Mutations in a minibinder against a Natronoarchaeum HTH domain-containing protein

The binder covers a surface made largely of β-strands and adjoining loops on the target, an HTH DNA binding domain-containing protein from Natronoarchaeum. The binder has 65 residues, arranged as two helices and a tail. All structures and binding changes here are computed, not measured in the lab.

Target sequence: MRYVRIALALPPERRHPMHQFVVESDEHGASRQLSWSVSVDGTISTVFRVEGDPDPYVDALDAVDSVRSYHVATAERGFYLYVREALPERDLELATALDRDGLLVVPPITYREDGRAEFSLAGEPAAVQDAVDAVPEPIDVDVLEIGRYRGQPFDRGGGLTDRQREAVRVAVECGYYESPREGTVEDVAAALSCSPGTAAEHLRKAESVVMDAVAGDRPDVPM

Starting binder: SEKEEMIEDLLEQIRYLERLAEFFKDGDGEFSEEDYEQLREMIEAIFVMLESVLNDDDGSSRRRR

The predicted pose of the binder on its target:
């Protein structure tokens, strides 16, 4: 496994309009792309964390033709942003360069005020090299750090298993997490074809991972 | 609905978290403190957004067709 931190030097014509807005704004810090998914119809949904006042950011976002919808959640000193967007052809070319078997983009992708996009890649050495080589001109690639990845398995450190993820999905769909609660652990168990005790265990473990993240807690640093 | 669509998209993003965990599980390394913090931030962002979408009465969402 290989861990590589890279920066893409995006010329203004290759920057997303909202990245360019951050470059030009005195009042917003770097945007961090924290999570995303691509739909079968070619749209992307993305969650960002942005520092600064959401109002002028949203005003600029309203002018971006590719944006289909968005939602703002205010936070201390900034905001979270969900955006659903149709991928432009230029972004598709870059995404294809980074979408390879044996390679993952490690969030966040940081869109800096200096016009650079900075993030890490983890994966097979050949896949990492192929991705770097496939980044289209006129984007310059700087390799900032090369190292072996040495992470623990995420499910040992609090990751979600396939069953836990499925259990969360079912629980949300049946209203288990609503107030007042519209679904029960028995409803989740039926959908998963397991006992209520097993369903409760899956939910409890998944909730532990999510709630630790919400509370801002970290596991204790090893001595 | 648009709210249901947002919720489904946010839940689909958990799949990428699973891919990261699977990838690291099969590796010969370990999560750094920085990697763990980054993954925790991703989970937090998804959860904050889910709560906000489920409780949205303030009109902070915009739809474009």
């Amino acid at each position: 496994m290989r861990y590589v931190r890279i920066a893409l030097a995006l010329p203004p014509e290759r920057r997303h309009p909202m990245h360019q807005f951050v470059v030009e704004s005195d009042e917003h810090g770097a945007s961090r792309q924290l999570s995303w998914s691509v739909s079968v119809d070619g749209t992307i949904s993305t969650v960002f964390r942005v520092e600064g006042d959401p109002d002028p950011y949203v005003d600029a976002l309203d002018a971006v033709d590719s944006v289909r919808s968005y939602h703002v959640a205010t936070a201390e000193r900034g905001f979270y942003l969900y955006v659903r967007e149709a991928l432009p052809e230029r972004d598709l070319e870059l995404a294809t360069a980074l979408d390879r078997d044996g390679l993952l983009v490690v969030p966040p992708i940081t869109y800096r005020e200096d016009g650079r996009a900075e993030f890490s890649l983890a994966g097979e050495p050949a896949a990492v090299q192929d991705a770097v080589d496939a980044v289209p001109e006129p984007i310059d690639v700087d390799v900032l750090e090369i190292g072996r990845y040495r992470g623990q398995p995420f499910d040992r450190g609090g990751g979600l298993t396939d069953r836990q993820r499925e259990a969360v999905r079912v629980a949300v769909e049946c209203g288990y997490y609503e107030s007042p609660r519209e679904g029960t652990v028995e409803d989740v168990a039926a959908a998963l074809s397991c006992s209520p005790g097993t369903a409760a265990e899956h939910l409890r473990k998944a909730e532990s991972v999510v709630m630790d993240a919400v509370a801002g807690d970290r596991p204790d640093v090893p001595m | 609905s648009e709210k249901e669509e947002m919720i489904e998209d946010l839940l689909e993003q958990i799949r990428y978290l699973e891919r990261l965990a699977e990838f690291f599980k099969d590796g010969d390394g370990e999560f750094s403190e920085e990697d763990y913090e980054q993954l925790r931030e991703m989970i937090e962002a998804i959860f904050v957004m889910l709560e906000s979408v489920l409780n949205d009465d303030d009109g902070s969402s915009r739809r474009r067709r």

Each round mutates the incumbent, the best binder so far, and is compared with it.

Round 1. The F31I/M49Y variant is predicted to reduce binding sharply. Met49, in the binder's second helix, packs against target His71, Ala73, Tyr80, Leu81 and Tyr82. Tyrosine keeps these neighbors and adds backbone hydrogen bonds, but the pose shifts and the first helix loses contacts, so the rigid ring may fit poorly. Loop residue 31 also loses its slight contact with target Phe154.

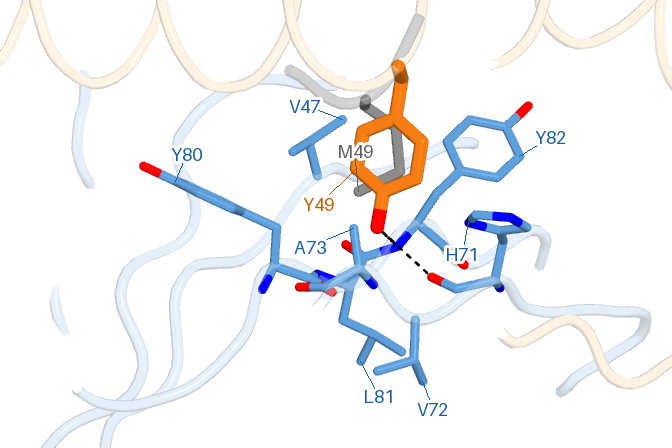
M49Y beside target His71, Tyr80 and Tyr82, with the old side chain gray, the new one orange and target residues blue. Here and below, any dashes link polar atoms that lie close in one sampled model; the text follows the consensus of the predictions, so the two can differ.

Round 2. Under E12S/S60R, predicted binding is essentially unaffected. Ser12 in the first helix gains a hydrogen bond to target Ser37. In the tail, Arg60 trades packing on target Val72 for a backbone hydrogen bond, which needs no particular side chain. The starting design stays.

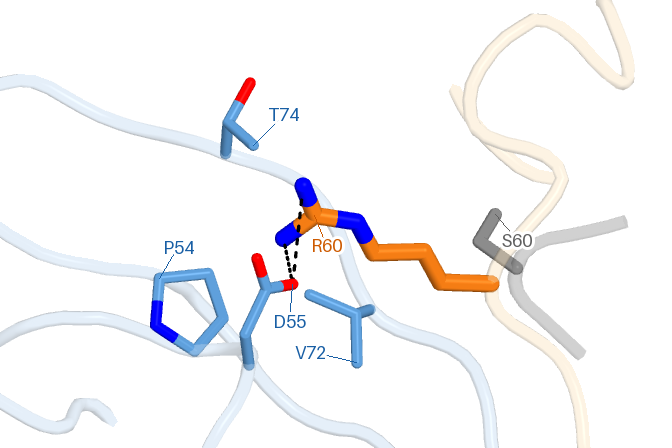
S60R near target Asp55 and Val72, with the old binder laid onto the new pose.

Round 3. The L20H/M49Q variant is expected to leave the binder far less able to bind. No reliable pose emerges, so its contacts cannot be read. Both mutations put polar groups where nonpolar side chains pack, Leu20 on target Pro107 and Met49 among the aromatic rings, and either could be responsible.

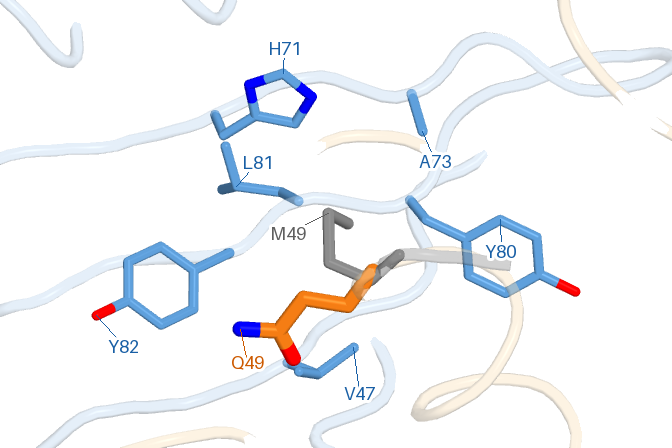
M49Q among target His71, Tyr80 and Tyr82, with the variant laid onto the earlier pose.

Round 4. With V53I and S61I in place, the binder is predicted to match the incumbent. Ile53, late in the second helix, packs on target His71 as valine does. Ile61 cannot make serine's hydrogen bond to that histidine, which suggests the bond is dispensable.

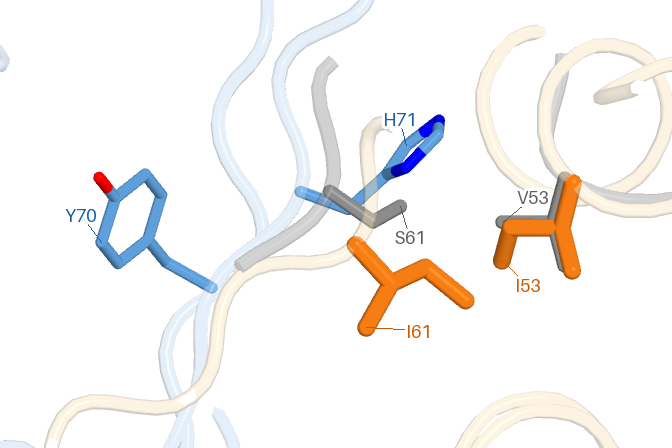
S61I and V53I beside target Tyr70 and His71.

Round 5. The E30D/E33A variant does essentially nothing to predicted binding. Shortening loop residue Glu30 removes a marginal contact with target Tyr149, and position 33 has no lasting contact in either form.

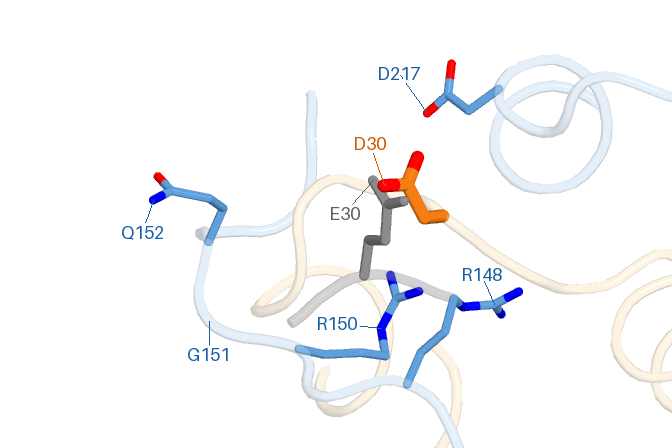
E30D near target Arg148 and Arg150.

Round 6. Under Y16N/Q38N, predicted binding is better, and the variant becomes the incumbent. In the first helix, Tyr16 packs on target Trp36 and Leu104 and hydrogen-bonds to the Val105 backbone; Asn16 instead bonds to the Trp36 backbone. Asn38, in the second helix, still packs on target Pro108. Shorter side chains may let the helices settle more favorably, though neither mutation is tested alone.

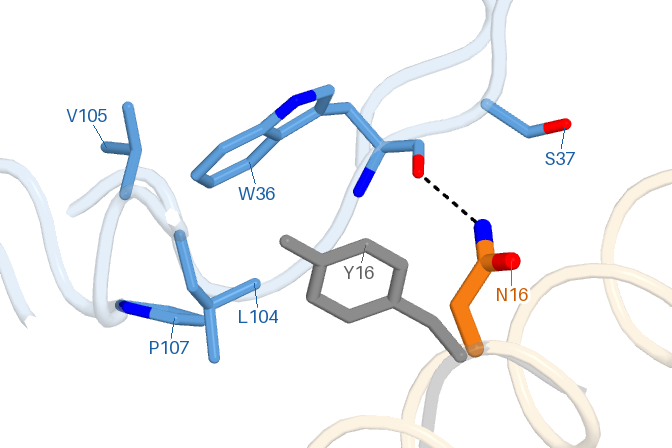
Y16N beside target Trp36, Leu104 and Val105.

Round 7. The L39F/E51L variant is thought to leave the binder just as able to bind. Neither second-helix position holds a contact before or after, so the added hydrophobic surface apparently finds no partner.

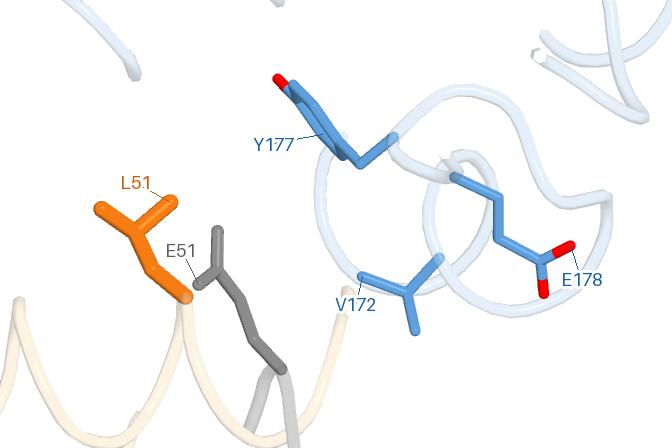
E51L with target Val172, Tyr177 and Glu178.

Round 8. Carrying Y36E and R40F, the binder is modelled as level with the incumbent. These second-helix positions go from no stable contact to merely grazing target Ala215 and Val214, probably too lightly to matter.

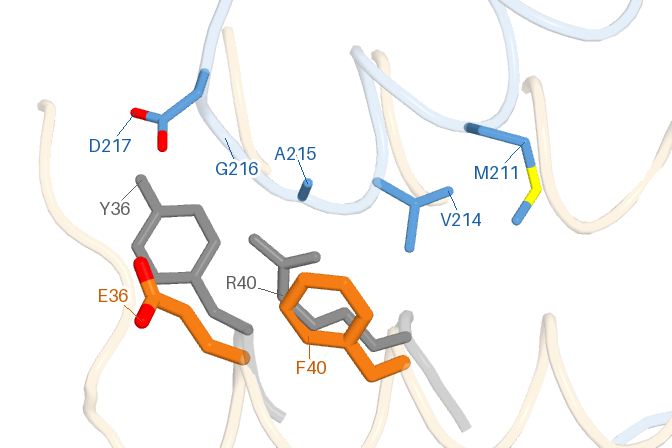
Y36E and R40F near target Val214 and Ala215.

Round 9. The E30R/E44K variant has almost no effect on predicted binding. Residue 30 moves from brushing target Arg148, Tyr149 and Arg150 to brushing Tyr3, while residue 44 stays at the edge of Tyr80. Neither charge reversal creates a salt bridge.

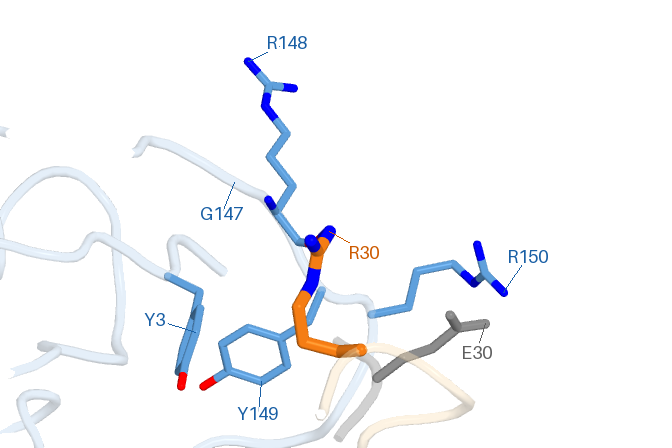
E30R near target Tyr3, Arg148 and Tyr149.

Round 10. Under I46L/S61T, computed binding improves, and both mutations are carried forward. Ile46 in the second helix only skims target Ser35, whereas Leu46 packs on Ser35 and Val47. Branching farther from the backbone plausibly suits this strand surface. Thr61 remains peripheral, but binder Arg19 also gains packing on target Phe154 and Arg156, so the source of the gain is uncertain.

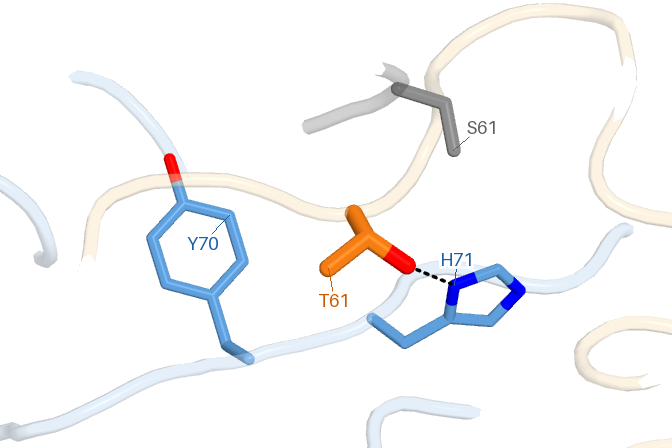
S61T beside target Tyr70 and His71.

Round 11. The M49I/V53I variant is expected to leave the binder less able to bind. Ile49 keeps target Tyr80 and Tyr82 and meets Val47, but no longer reaches His71, Ala73 or Leu81. Ile53 still packs on His71 and is tolerated in round 4, which points to the loss of methionine's long, flexible chain.

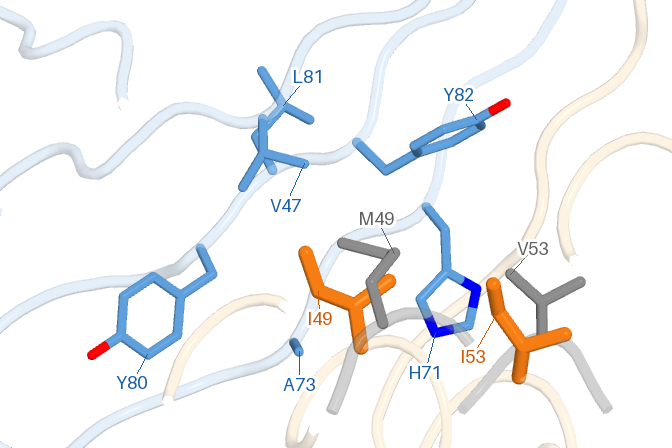
M49I and V53I among target Val47, His71, Tyr80 and Tyr82.

Round 12. With M42A and S60Y, the binder is predicted to perform like the incumbent. Ala42 in the second helix keeps target Leu34 but loses Pro107. Tyr60 turns a loose tail contact into packing on target Val72 and hydrogen bonds to Asp55 and the Val72 backbone. Gain and loss may cancel.

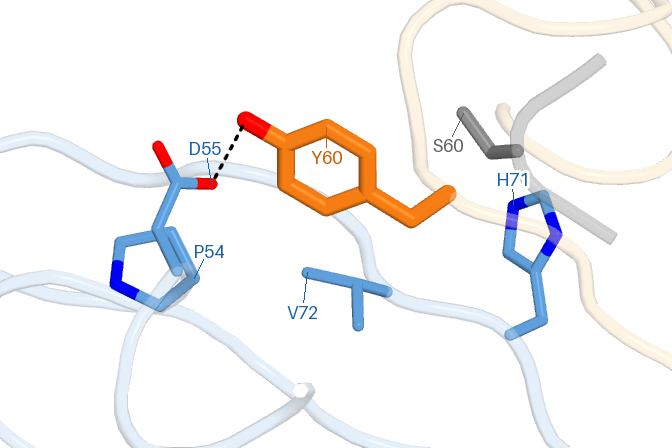
S60Y beside target Asp55 and Val72.

Round 13. The E5P/R15Y variant barely changes predicted binding. In the first helix, Pro5 gives up the salt bridge to target Arg84. Tyr15 packs on target Gly159, Leu160 and Val209, where arginine makes no lasting contact, and may compensate.

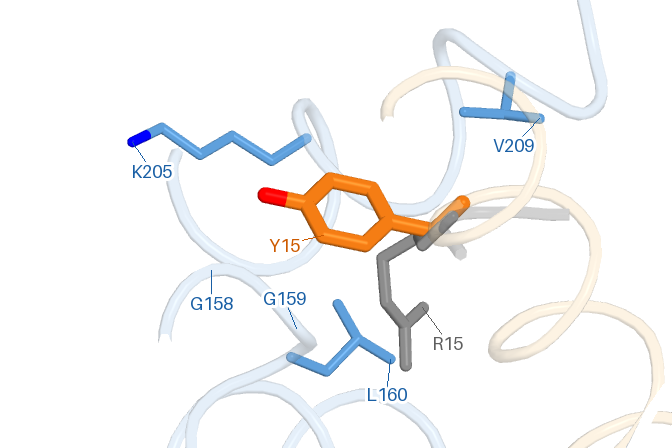
R15Y near target Gly159, Leu160 and Val209, with the old binder laid onto the new pose.

Round 14. Under E12Y/D56N, predicted binding is worse. Tyr12 packs on target Ser37, which glutamate only grazes, while Asn56 in the tail loses aspartate's contact with target His71. Binder Asp35 also leaves target Tyr3 as the pose shifts. Either the added bulk or the lost contact could account for the decline.

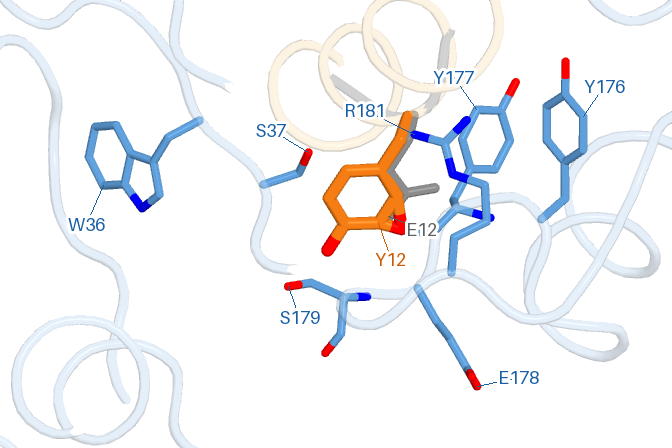
E12Y near target Trp36 and Ser37, with the old binder laid onto the new pose.

Round 15. The L20M/R62M variant is thought to bind about as well as the incumbent. Met20 stays nonpolar, keeping target Pro107 and adding Leu104, and Met62 settles against target Tyr70. Binder Arg19 loses its packing on target Phe154 and Arg156, perhaps offsetting these gains.

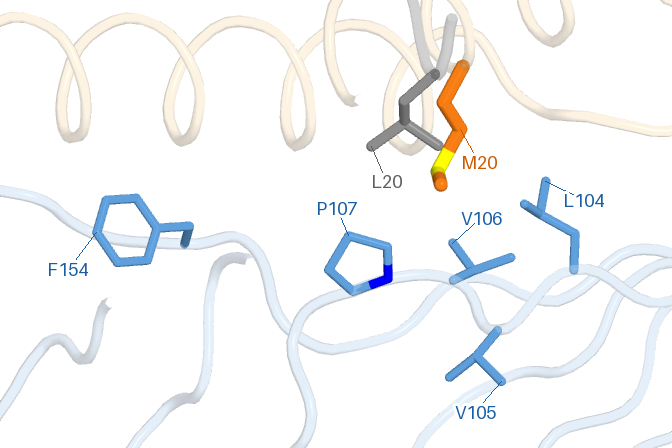
L20M beside target Leu104 and Pro107.

Round 16. With E12D and Q13R in place, the binder is predicted to equal the incumbent. Asp12 drops a faint contact with target Ser37. Arg13, also a long hydrogen-bond donor, preserves glutamine's bonds to target Ser35 and the Ser45 backbone, along with its packing on Trp36.

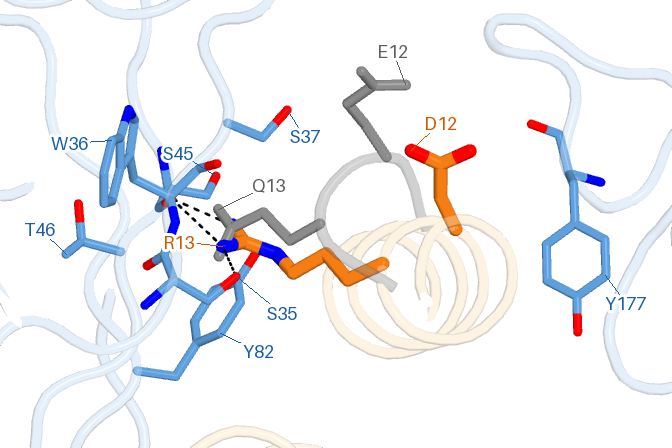
Q13R and E12D near target Ser35, Trp36 and Ser45.

Round 17. The L10F/E44K variant reduces predicted binding. Phe10 in the first helix packs on target Tyr82 as leucine does, and Lys44 stays marginal, but binder Asp35 and Asn38 lose their contacts with target Tyr3 and Arg32. Since E44K is tolerated in round 9, the larger ring is the likelier cause.

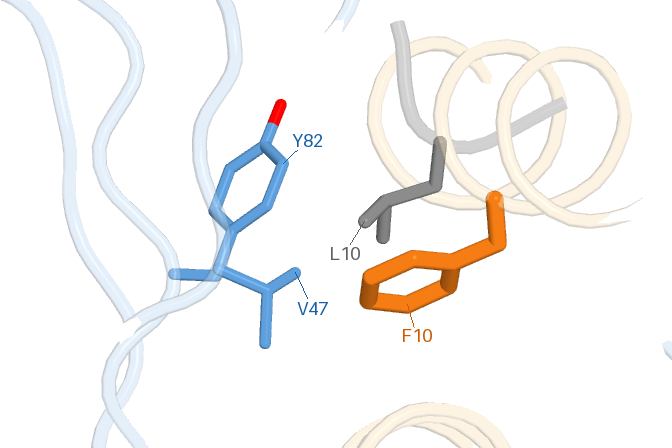
L10F beside target Val47 and Tyr82.

The best design comes from round 10 and carries Y16N, Q38N, I46L and S61T. It is predicted to bind far better than the start, with a confidently modelled interface.

Final binder: SEKEEMIEDLLEQIRNLERLAEFFKDGDGEFSEEDYENLREMIEALFVMLESVLNDDDGSTRRRR

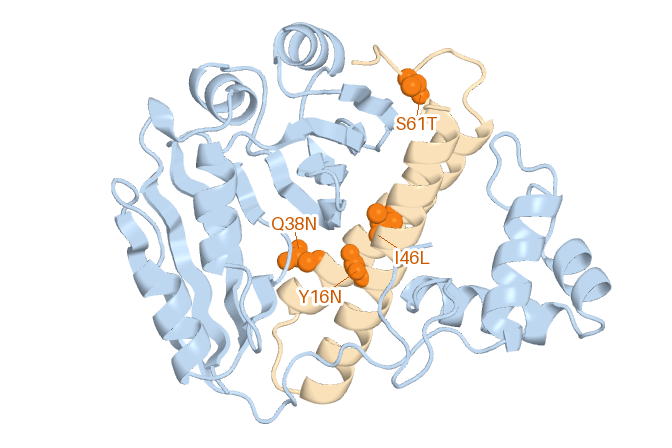
The final complex, with the target pale blue, the binder pale orange and the side chains that differ from the start as orange spheres.

The predictions favor flexible, nonpolar side chains against the target's His71, Tyr80 and Tyr82 patch, with Met49 at its center and Met6 and Leu10 alongside. They also favor Leu46 against target Ser35 and Val47, and leucine or methionine at binder position 20 against target Pro107. Target Ser35, Trp36 and Ser45 suit hydrogen-bonding partners: binder Asp9, glutamine or arginine at 13, and the compact Asn16. Binder Asn38 and Glu41 engage target Arg32.

The changes to avoid, each seen only alongside a second mutation, are replacing Met49 with tyrosine, glutamine or isoleucine and enlarging Leu10 to phenylalanine. L20H, E12Y and D56N also warrant caution. Binder positions 30, 33, 36, 39, 40, 51 and 60 appear tolerant, and added contacts at the rim bring no predicted gain by themselves.